Side-chain changes in a nanobody modelled against an ANTAR domain

The site on this ANTAR domain-containing protein from Actinomycetota posed a mixed chemical problem. Its largely helical surface placed aspartates, which are costly to bury without polar partners, beside aliphatic residues and glycines that offer little side-chain hydrogen bonding. All structures were computed, and each effect came from comparing predicted interfaces rather than from measurement.

Target sequence: MANPGRLQRQALTAVERSIEALGRGDPVSARMAIATALDRDQTGIYVGMADAVDLAAGMLEREEPVSDEAWSHLADAVGPGPLQALVEAVRH

Starting nanobody sequence: EVQLVESGGGQVETGGSLRLSCQASGSTLSKYTMAWFRQRPGKEREFVATILRYGGGTTYGSSVKGRFTISRDNAKSTVYLQMNSLKPEDTAVYYCYAQRGGVPSWGQGTQVTVSS

Folding the sequences together gives this model.
């Protein structure tokens, strides 16, 4: 059985990759990355993040920019900390 | 606050199928991201499937993709998990999960036992 800290680290990295993909307008990579985080989810913590990523990726798939509201949902879902800082960095 | 009650668990032979239901009450189902998790004997709880609030997208855990299907019927306030091609390693307690605004709600779980 994998070390719980390793699974958590892998999931966090996948979330970072998903956020970065959204920032560069790549909804396919964003969806793949968040699915990787979900596959390591033991507590439901990534489910809300996946919901927010789906909203943003859908906008990109329709060739629309990610709205301020969609970015705010993602920022709220990841909560205060380094992931939220990353969201704010890529949205601008 | 949403209340979740799972049903449809039971015993089934390898290769068989079951359909789990999760009845939601106390709030409008369409406002929630819904998911299924499971806990296999001696293992940590693990993600099975989610049906997303926006756009209705679905995502599956790697061990169940292609065999399980999550769906929802908002008029009945119910989320389903169709489980096909069941294997002994699918034996677990299955939990319904709802999330809104970072606030989780869990069902009490339903047992699924897959015999060889």
């Amino acid at each position: 059985m994998a070390n719980p800290g390793r699974l958590q680290r892998q999931a966090l990295t996948a979330v970072e990759r998903s956020i970065e993909a959204l920032g560069r307008g790549d909804p396919v990579s964003a969806r793949m990355a968040i699915a990787t985080a979900l596959d390591r989810d033991q507590t439901g913590i990534y489910v809300g993040m996946a919901d927010a990523v789906d909203l943003a990726a859908g906008m990109l798939e329709r060739e629309e920019p990610v709205s301020d509201e969609a970015w705010s949902h993602l920022a709220d879902a990841v909560g205060p900390g380094p992931l939220q800082a990353l969201v704010e960095a890529v949205r601008h | 606050e949403v209340q979740l009650v799972e049903s449809g668990g039971g015993q089934v032979e390898t290769g068989g199928s079951l359909r789990l239901s999760c009845q939601a009450s106390g709030s409008t189902l369409s406002k929630y991201t819904m998911a299924w998790f499971r806990q296999r004997p001696g293992k940590e709880r693990e993600f099975v499937a989610t049906i997303l609030r926006y756009g209705g997208g679905t995502t599956y855990g790697s061990s169940v993709k292609g065999r399980f299907t999550i769906s929802r019927d908002n008029a009945k306030s119910t989320v389903y998990l169709q489980m096909n091609s069941l294997k002994p390693e699918d034996t677990a307690v299955y939990y319904c999960y709802a999330q809104r605004g970072g606030v989780p709600s869990w069902g009490q779980g339903t047992q699924v036992t897959v015999s060889s």

Residues were numbered sequentially along each chain, not by an antibody scheme. All mutations were in the binder, and each variant was built on and compared with the running best.

The first variant was Y54F/G57S, in CDR2. Y54 had rested against target D51 and L55, with a backbone hydrogen bond to D51, while G57 only grazed target D54. The modelled interaction got stronger, and this variant became the running best. F54 kept both packing contacts without the backbone bond, and S57 hydrogen-bonded to D54. A new partner for that carboxylate may have helped, as may a less polar ring beside the leucine, but the mutations were not separated.

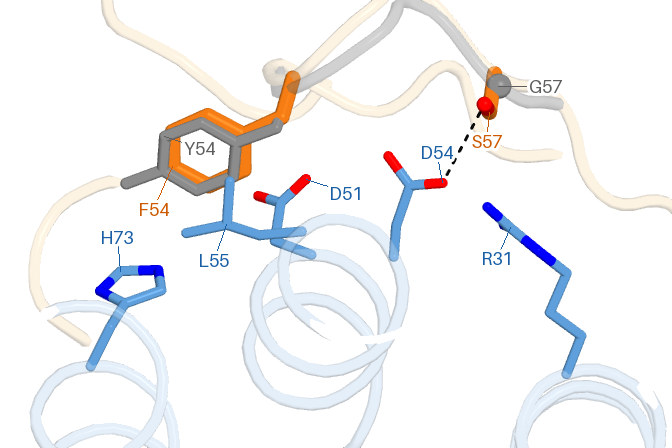
Y54F/G57S near target R31, D51, D54, L55 and H73, with old side chains in gray, new ones in orange and target residues in blue. Only one of the repeated predictions is pictured each time, with dashes for its possible hydrogen bonds; the description keeps to bonds found in a majority of the models.

In R53D/S57A/Q99N, the residues replaced were R53, with its salt bridge and backbone bond to target D51, S57, bonded to target D54, and Q99, at the edge of target G48. The variant came out far behind in the prediction. D53 kept the backbone bond but brought like charge close to D51, A57 could not replace the serine's bond, and N99 remained marginal. Repulsion and the missing hydroxyl were both plausible causes.

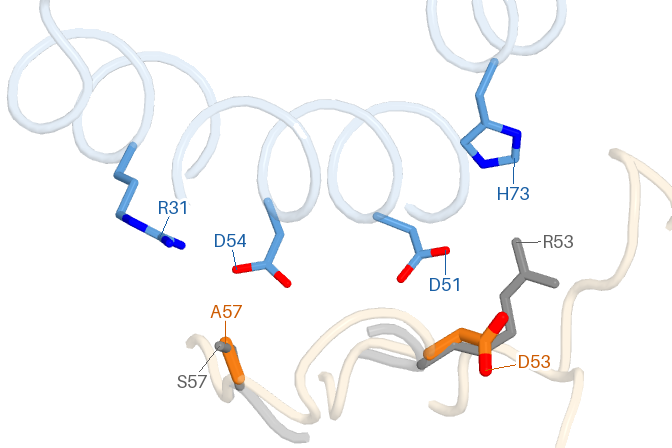
R53D and S57A with target R31, D51, D54 and H73.

T28P/F54N/S57P altered a CDR1 residue with no steady contact, the ring lying on target D51 and L55, and the serine bonded to target D54. The changes were computed to be strongly unfavorable. Neither P28 nor N54 held a contact, and P57 merely leaned on D54. Although binder A35 reached target V47, CDR2 had lost both ring packing and a hydrogen bond, which probably mattered more.

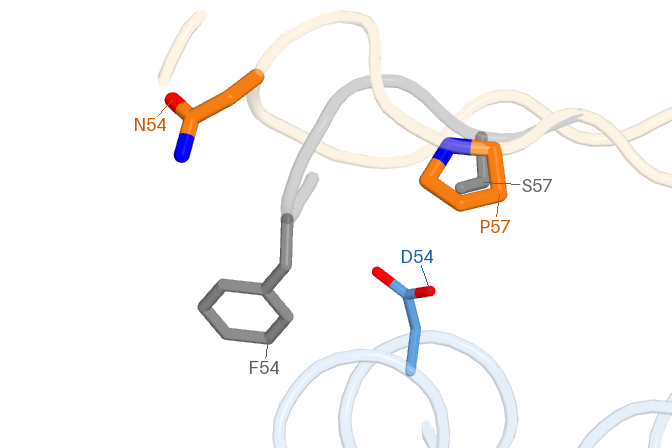
F54N and S57P by target D54, with the old binder laid onto the new pose.

Next came L52M/F54I/T59G. L52 had sat against target A50, D51 and D54, F54 against D51 and L55, and T59 against target A35 and L38. The modelled interaction became much weaker. M52 preserved the leucine's contacts, and I54 touched L55 and made a backbone bond to D51, but G59 contacted nothing steadily and binder T33 lost its bond to D51. Stripping the side chain from a small hydrophobic patch may have contributed.

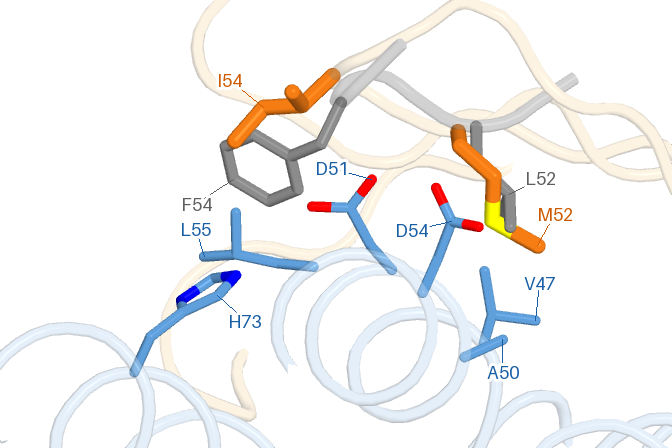
L52M and F54I among target V47, A50, D51, D54, L55 and H73.

The single mutation T33R replaced a CDR1 threonine that touched target V47 and D51 and hydrogen-bonded to the latter. It fell far behind in the prediction. R33 formed a salt bridge with D51 and lay against V47 and G48, yet binder F37 and F47 lost contacts with target D41, and F54 left target L55. The long side chain apparently gained its charge pair at the expense of the surrounding fit.

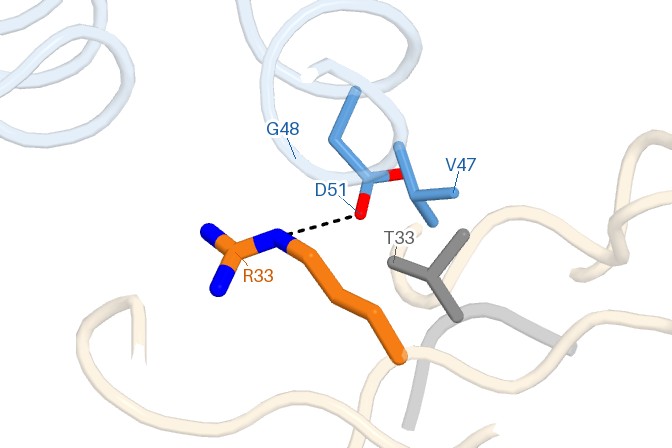
T33R with target V47, G48 and D51.

L52D/T59L changed the leucine over target A50, D51 and D54 and the threonine over target A35 and L38. The pair was computed to be highly unfavorable. The pose shifted, leaving D52 against D51 alone and L59 against L38 and D54, while binder R53 and F54 lost their hold on D51. A carboxylate probably suited this acidic stretch poorly, though the larger residue at 59 could also have displaced the binder.

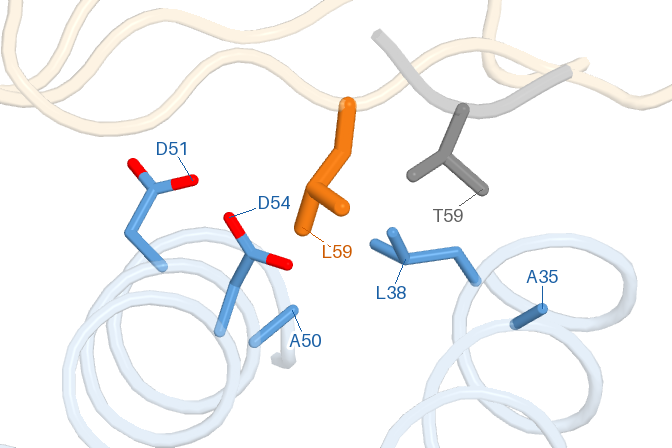
T59L with target A35, L38, A50, D51 and D54.

L52S/F54E/S57H replaced three CDR2 residues that together covered target A50, D51, D54 and L55. The modelled interaction weakened. H57 still hydrogen-bonded to D54, but S52 only skimmed the aspartates and E54 had no stable contact. Binder T33 also lost its bond to D51, and the framework loosened from target D41. Polar replacements seemed unable to supply the packing of the leucine and the ring.

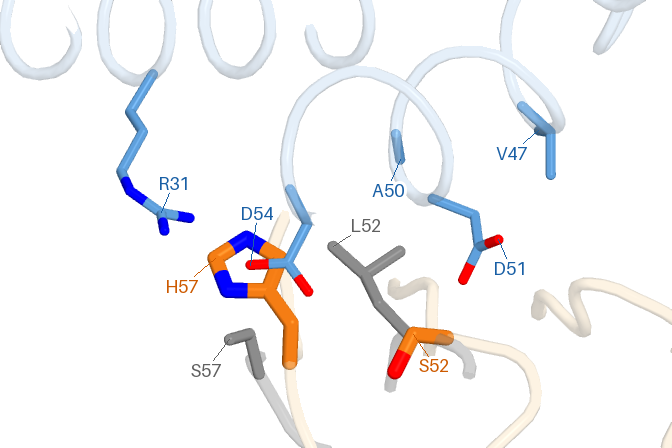
L52S and S57H near target R31, V47, A50, D51 and D54.

F54V exchanged only the ring on target D51 and L55, substituting a small branched side chain. This variant came out behind in the prediction. V54 made just glancing contact with target D51, D54 and L55, suggesting that the position needed reach and surface area as well as hydrophobic character.

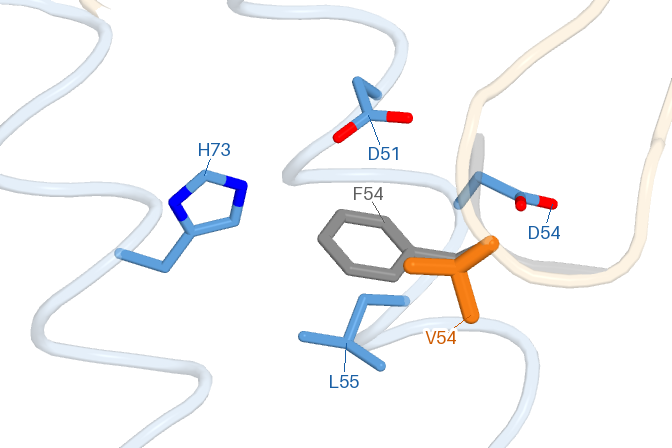
F54V with target D51, D54, L55 and H73.

T33S removed a methyl group from the threonine that touched target V47 and hydrogen-bonded to target D51. The mutation was computed to be favorable and was carried forward. S33 retained the bond while giving up the packing, so the contacts did not readily explain the gain. A smaller residue may have let the hydroxyl meet the carboxylate with less crowding.

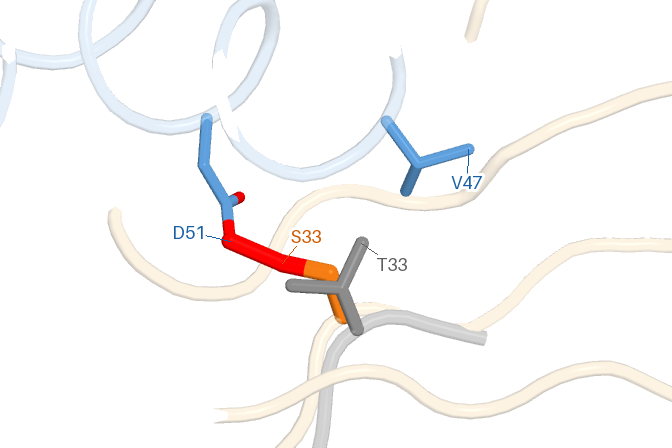
T33S beside target V47 and D51.

G55A added a methyl group to a CDR2 glycine that lay at the margin of target D54. The modelled interaction was essentially unchanged, and the glycine stayed. A55 was equally peripheral, so the methyl appeared to find little to pack against.

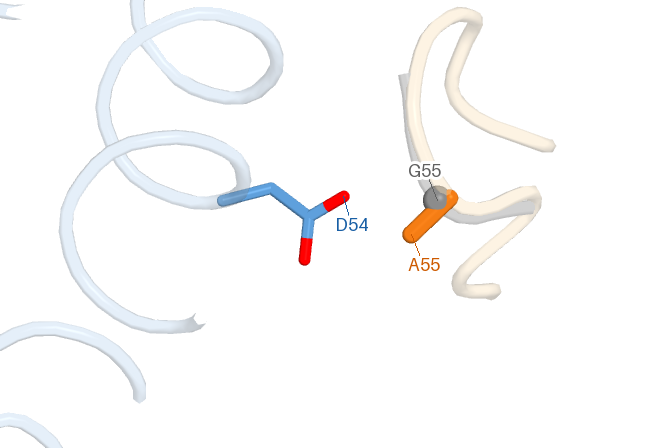
G55A next to target D54.

S33K/G55A/S57R combined that alanine with basic replacements for the serines bonded to target D51 and D54. It finished far behind in the prediction. K33 touched target G48 and D51 without a hydrogen bond, and A55 made no lasting contact. R57 paired with D54 but approached the like charge of target R31. As with T33R, binder F37 and F47 lost contacts with target D41, again suggesting too little room for a long residue at 33.

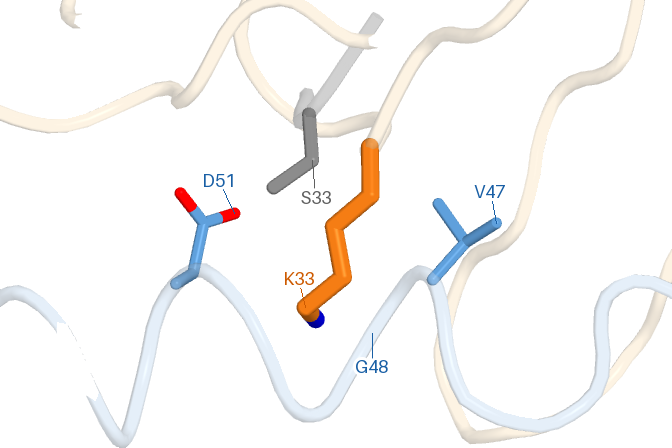
S33K with target V47, G48 and D51.

Q99Y put an aromatic ring in place of the CDR3 glutamine that brushed target G48. The computed effect was negligible, and the mutation was not kept. Y99 did settle against G48, but this added contact evidently offered little net benefit.

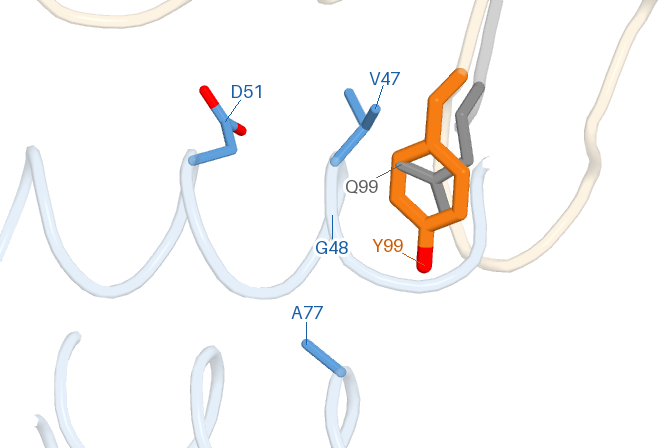
Q99Y near target V47, G48, D51 and A77.

R53G deleted the arginine side chain. In the running best, R53 by then held target D51 only through its backbone, without the earlier salt bridge. The variant came out level in the prediction and was set aside. G53 made the same backbone bond, and binder Q99 gained contact with target V47. The side chain therefore appeared dispensable in this background.

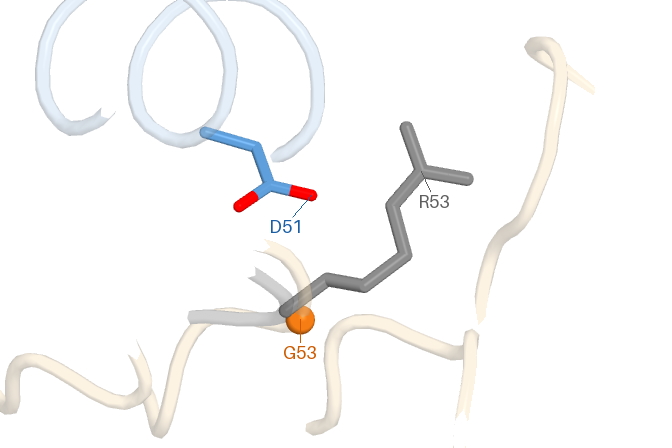
R53G beside target D51.

L52I/R53Y/Y97I changed the leucine on target A50, D51 and D54, the arginine whose backbone bound D51, and a CDR3 tyrosine. That tyrosine had lain against target G44 and V47 and hydrogen-bonded to the G44 backbone. The modelled interaction was much weaker. Y53 kept the backbone bond, but I52 no longer reached A50, and I97 packed without a hydrogen bond. Binder F47 also lost its backbone bond to target D41. New contacts from binder Q99 and P104 to target I45 and G44 apparently could not compensate.

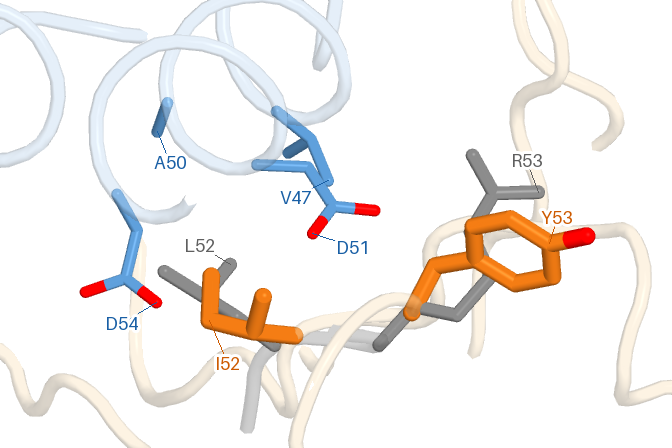
L52I and R53Y with target V47, A50, D51 and D54.

L52Y/R53S/Y97R revisited the same positions, which contacted the target helix around D51 and the loop at G44. The combination was computed to be very unfavorable. No reliable pose emerged, so new contacts could not be assigned. Extra bulk at 52 or a charge beside target V47 might have been responsible.

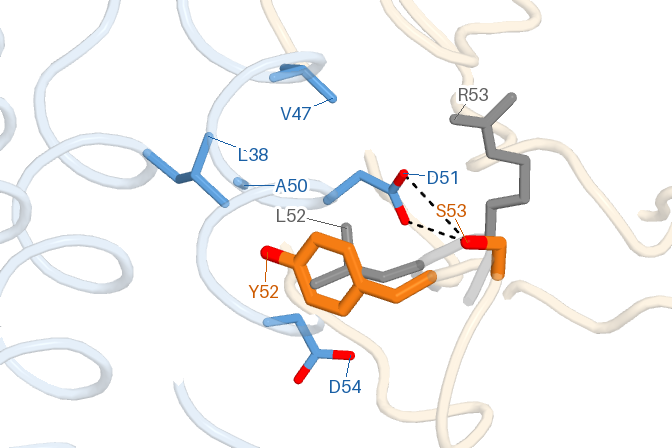
L52Y and R53S with target L38, V47, A50, D51 and D54.

S30K/G55A paired a change at a CDR1 serine that had no steady contact with one at the glycine bordering target D54. The prediction scarcely moved, and neither mutation was retained. K30 stayed clear of the target, while A55 formed a backbone bond to D54. That bond was absent from the earlier alanine variants and may have been marginal.

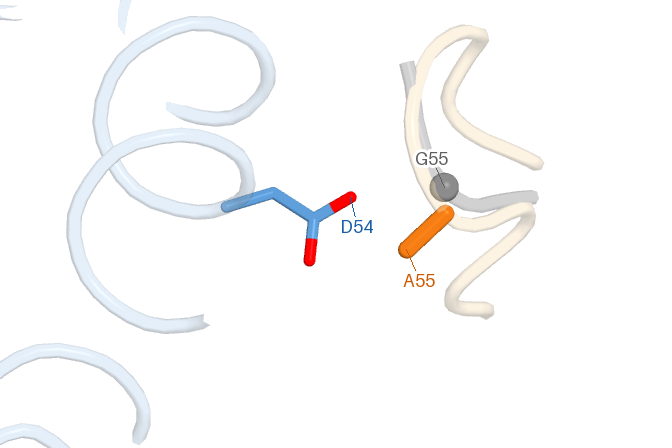
G55A and target D54.

R53G/G55A/P104Y involved the arginine with a backbone bond to target D51, the glycine near target D54, and a CDR3 proline without steady contact. This variant came out ahead in the prediction and became the running best. G53 kept its bond, A55 grazed both aspartates, and Y104 made no stable contact. The unmutated binder F54, however, gained a backbone bond to D51 and contact with target A52, suggesting that CDR2 had seated better. Because R53G and G55A had each been neutral and P104Y was never tested alone, the gain could not be assigned to one mutation.

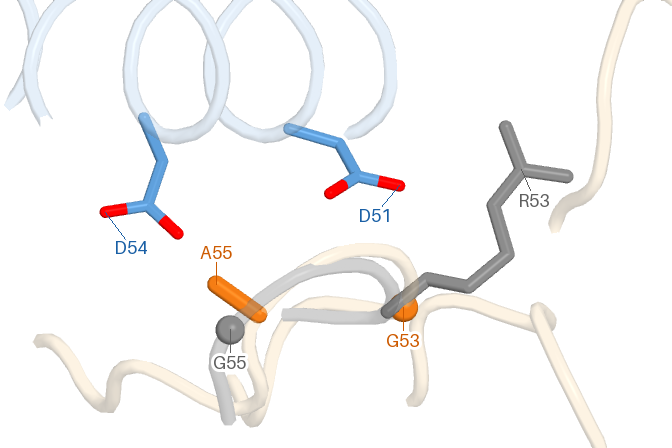
R53G and G55A by target D51 and D54.

G53L/S57R/Y97M replaced three residues that hydrogen-bonded to target D51, D54 and G44, respectively. The modelled interaction got weaker. L53 preserved the backbone bond, and R57 formed salt bridges with target D54 and E61, though it pressed against the positive target R31. M97 touched only target V47, while binder Y104 reached target G44 and I45. Binder F54 lost its two recently gained contacts. These losses and the repulsion probably outweighed the new charge pairs.

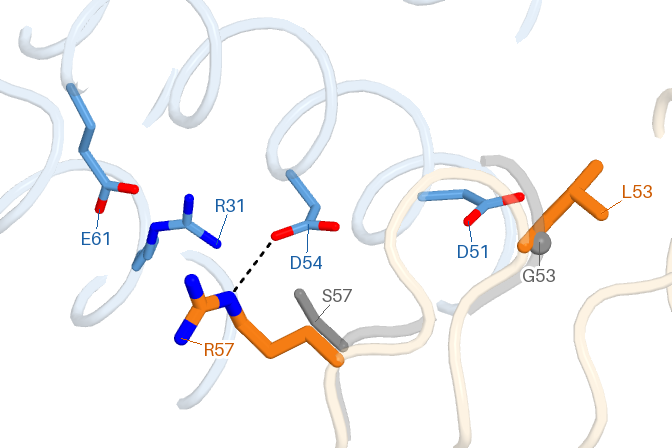
S57R and G53L with target R31, D51, D54 and E61.

S33Y/L52F/Y97D placed rings at the serine bonded to target D51 and the leucine over target A50, D51 and D54, and an acid at the tyrosine on target G44 and V47. The variant ended far behind in the prediction. Its pose was too uncertain for contacts to be read. Crowding near D51 and the loss of the tyrosine were possible explanations.

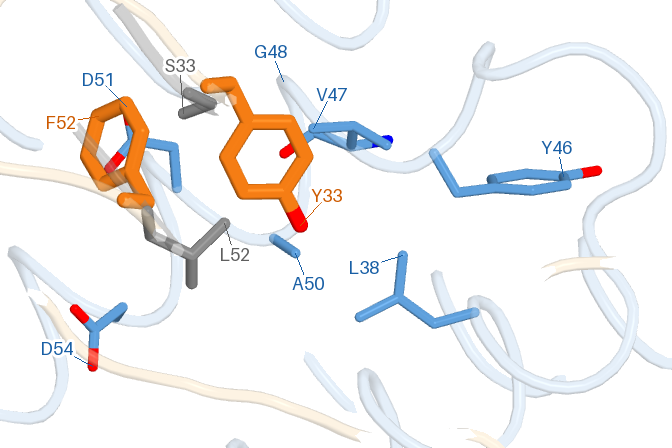
L52F and S33Y with target L38, Y46, V47, G48, A50, D51 and D54, the variant laid onto the earlier design's pose.

The best design overall carried T33S/R53G/Y54F/G55A/G57S/P104Y. It had a confidently predicted interface, and its modelled interaction was much stronger than that of the starting nanobody.

Final nanobody sequence: EVQLVESGGGQVETGGSLRLSCQASGSTLSKYSMAWFRQRPGKEREFVATILGFAGSTTYGSSVKGRFTISRDNAKSTVYLQMNSLKPEDTAVYYCYAQRGGVYSWGQGTQVTVSS

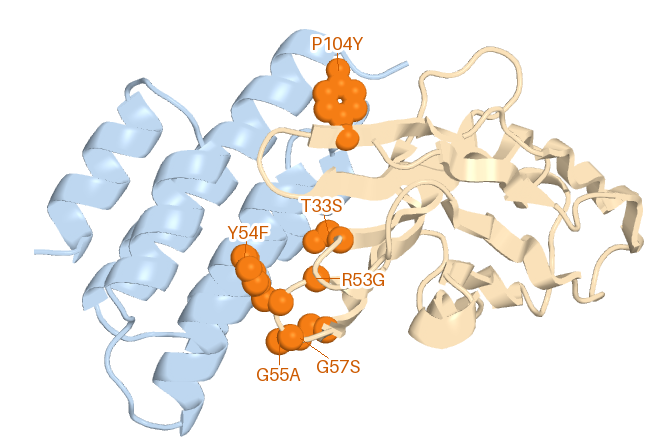
The whole final complex, with the target in pale blue, the binder in pale orange and side chains that differ from the start as orange spheres.

Taken together, the predictions favored small, neutral hydrogen-bond donors facing the target's aspartates, with serine at binder 33 for D51 and at 57 for D54. They favored a large hydrophobic ring at 54, which finally touched target D51, A52, L55 and H73. Position 53 bonded through its backbone and needed no side chain. The best design also retained L52 over target A50, D51 and D54, T59 against target A35 and L38, and Y97 on target G44 and V47, although these three were changed only in combinations. Binder framework residues F37, E44, F47, S62 and W106 covered the target from L38 to V47 and were never varied.

The predictions disfavored long basic residues at 33 and a small side chain at 54. Less certainly, since other mutations accompanied them, they argued against acids in CDR2, arginine at 57 near target R31, and removal of the tyrosine at 97. Preserving the close fit of the surrounding residues appeared to count for more than adding salt bridges.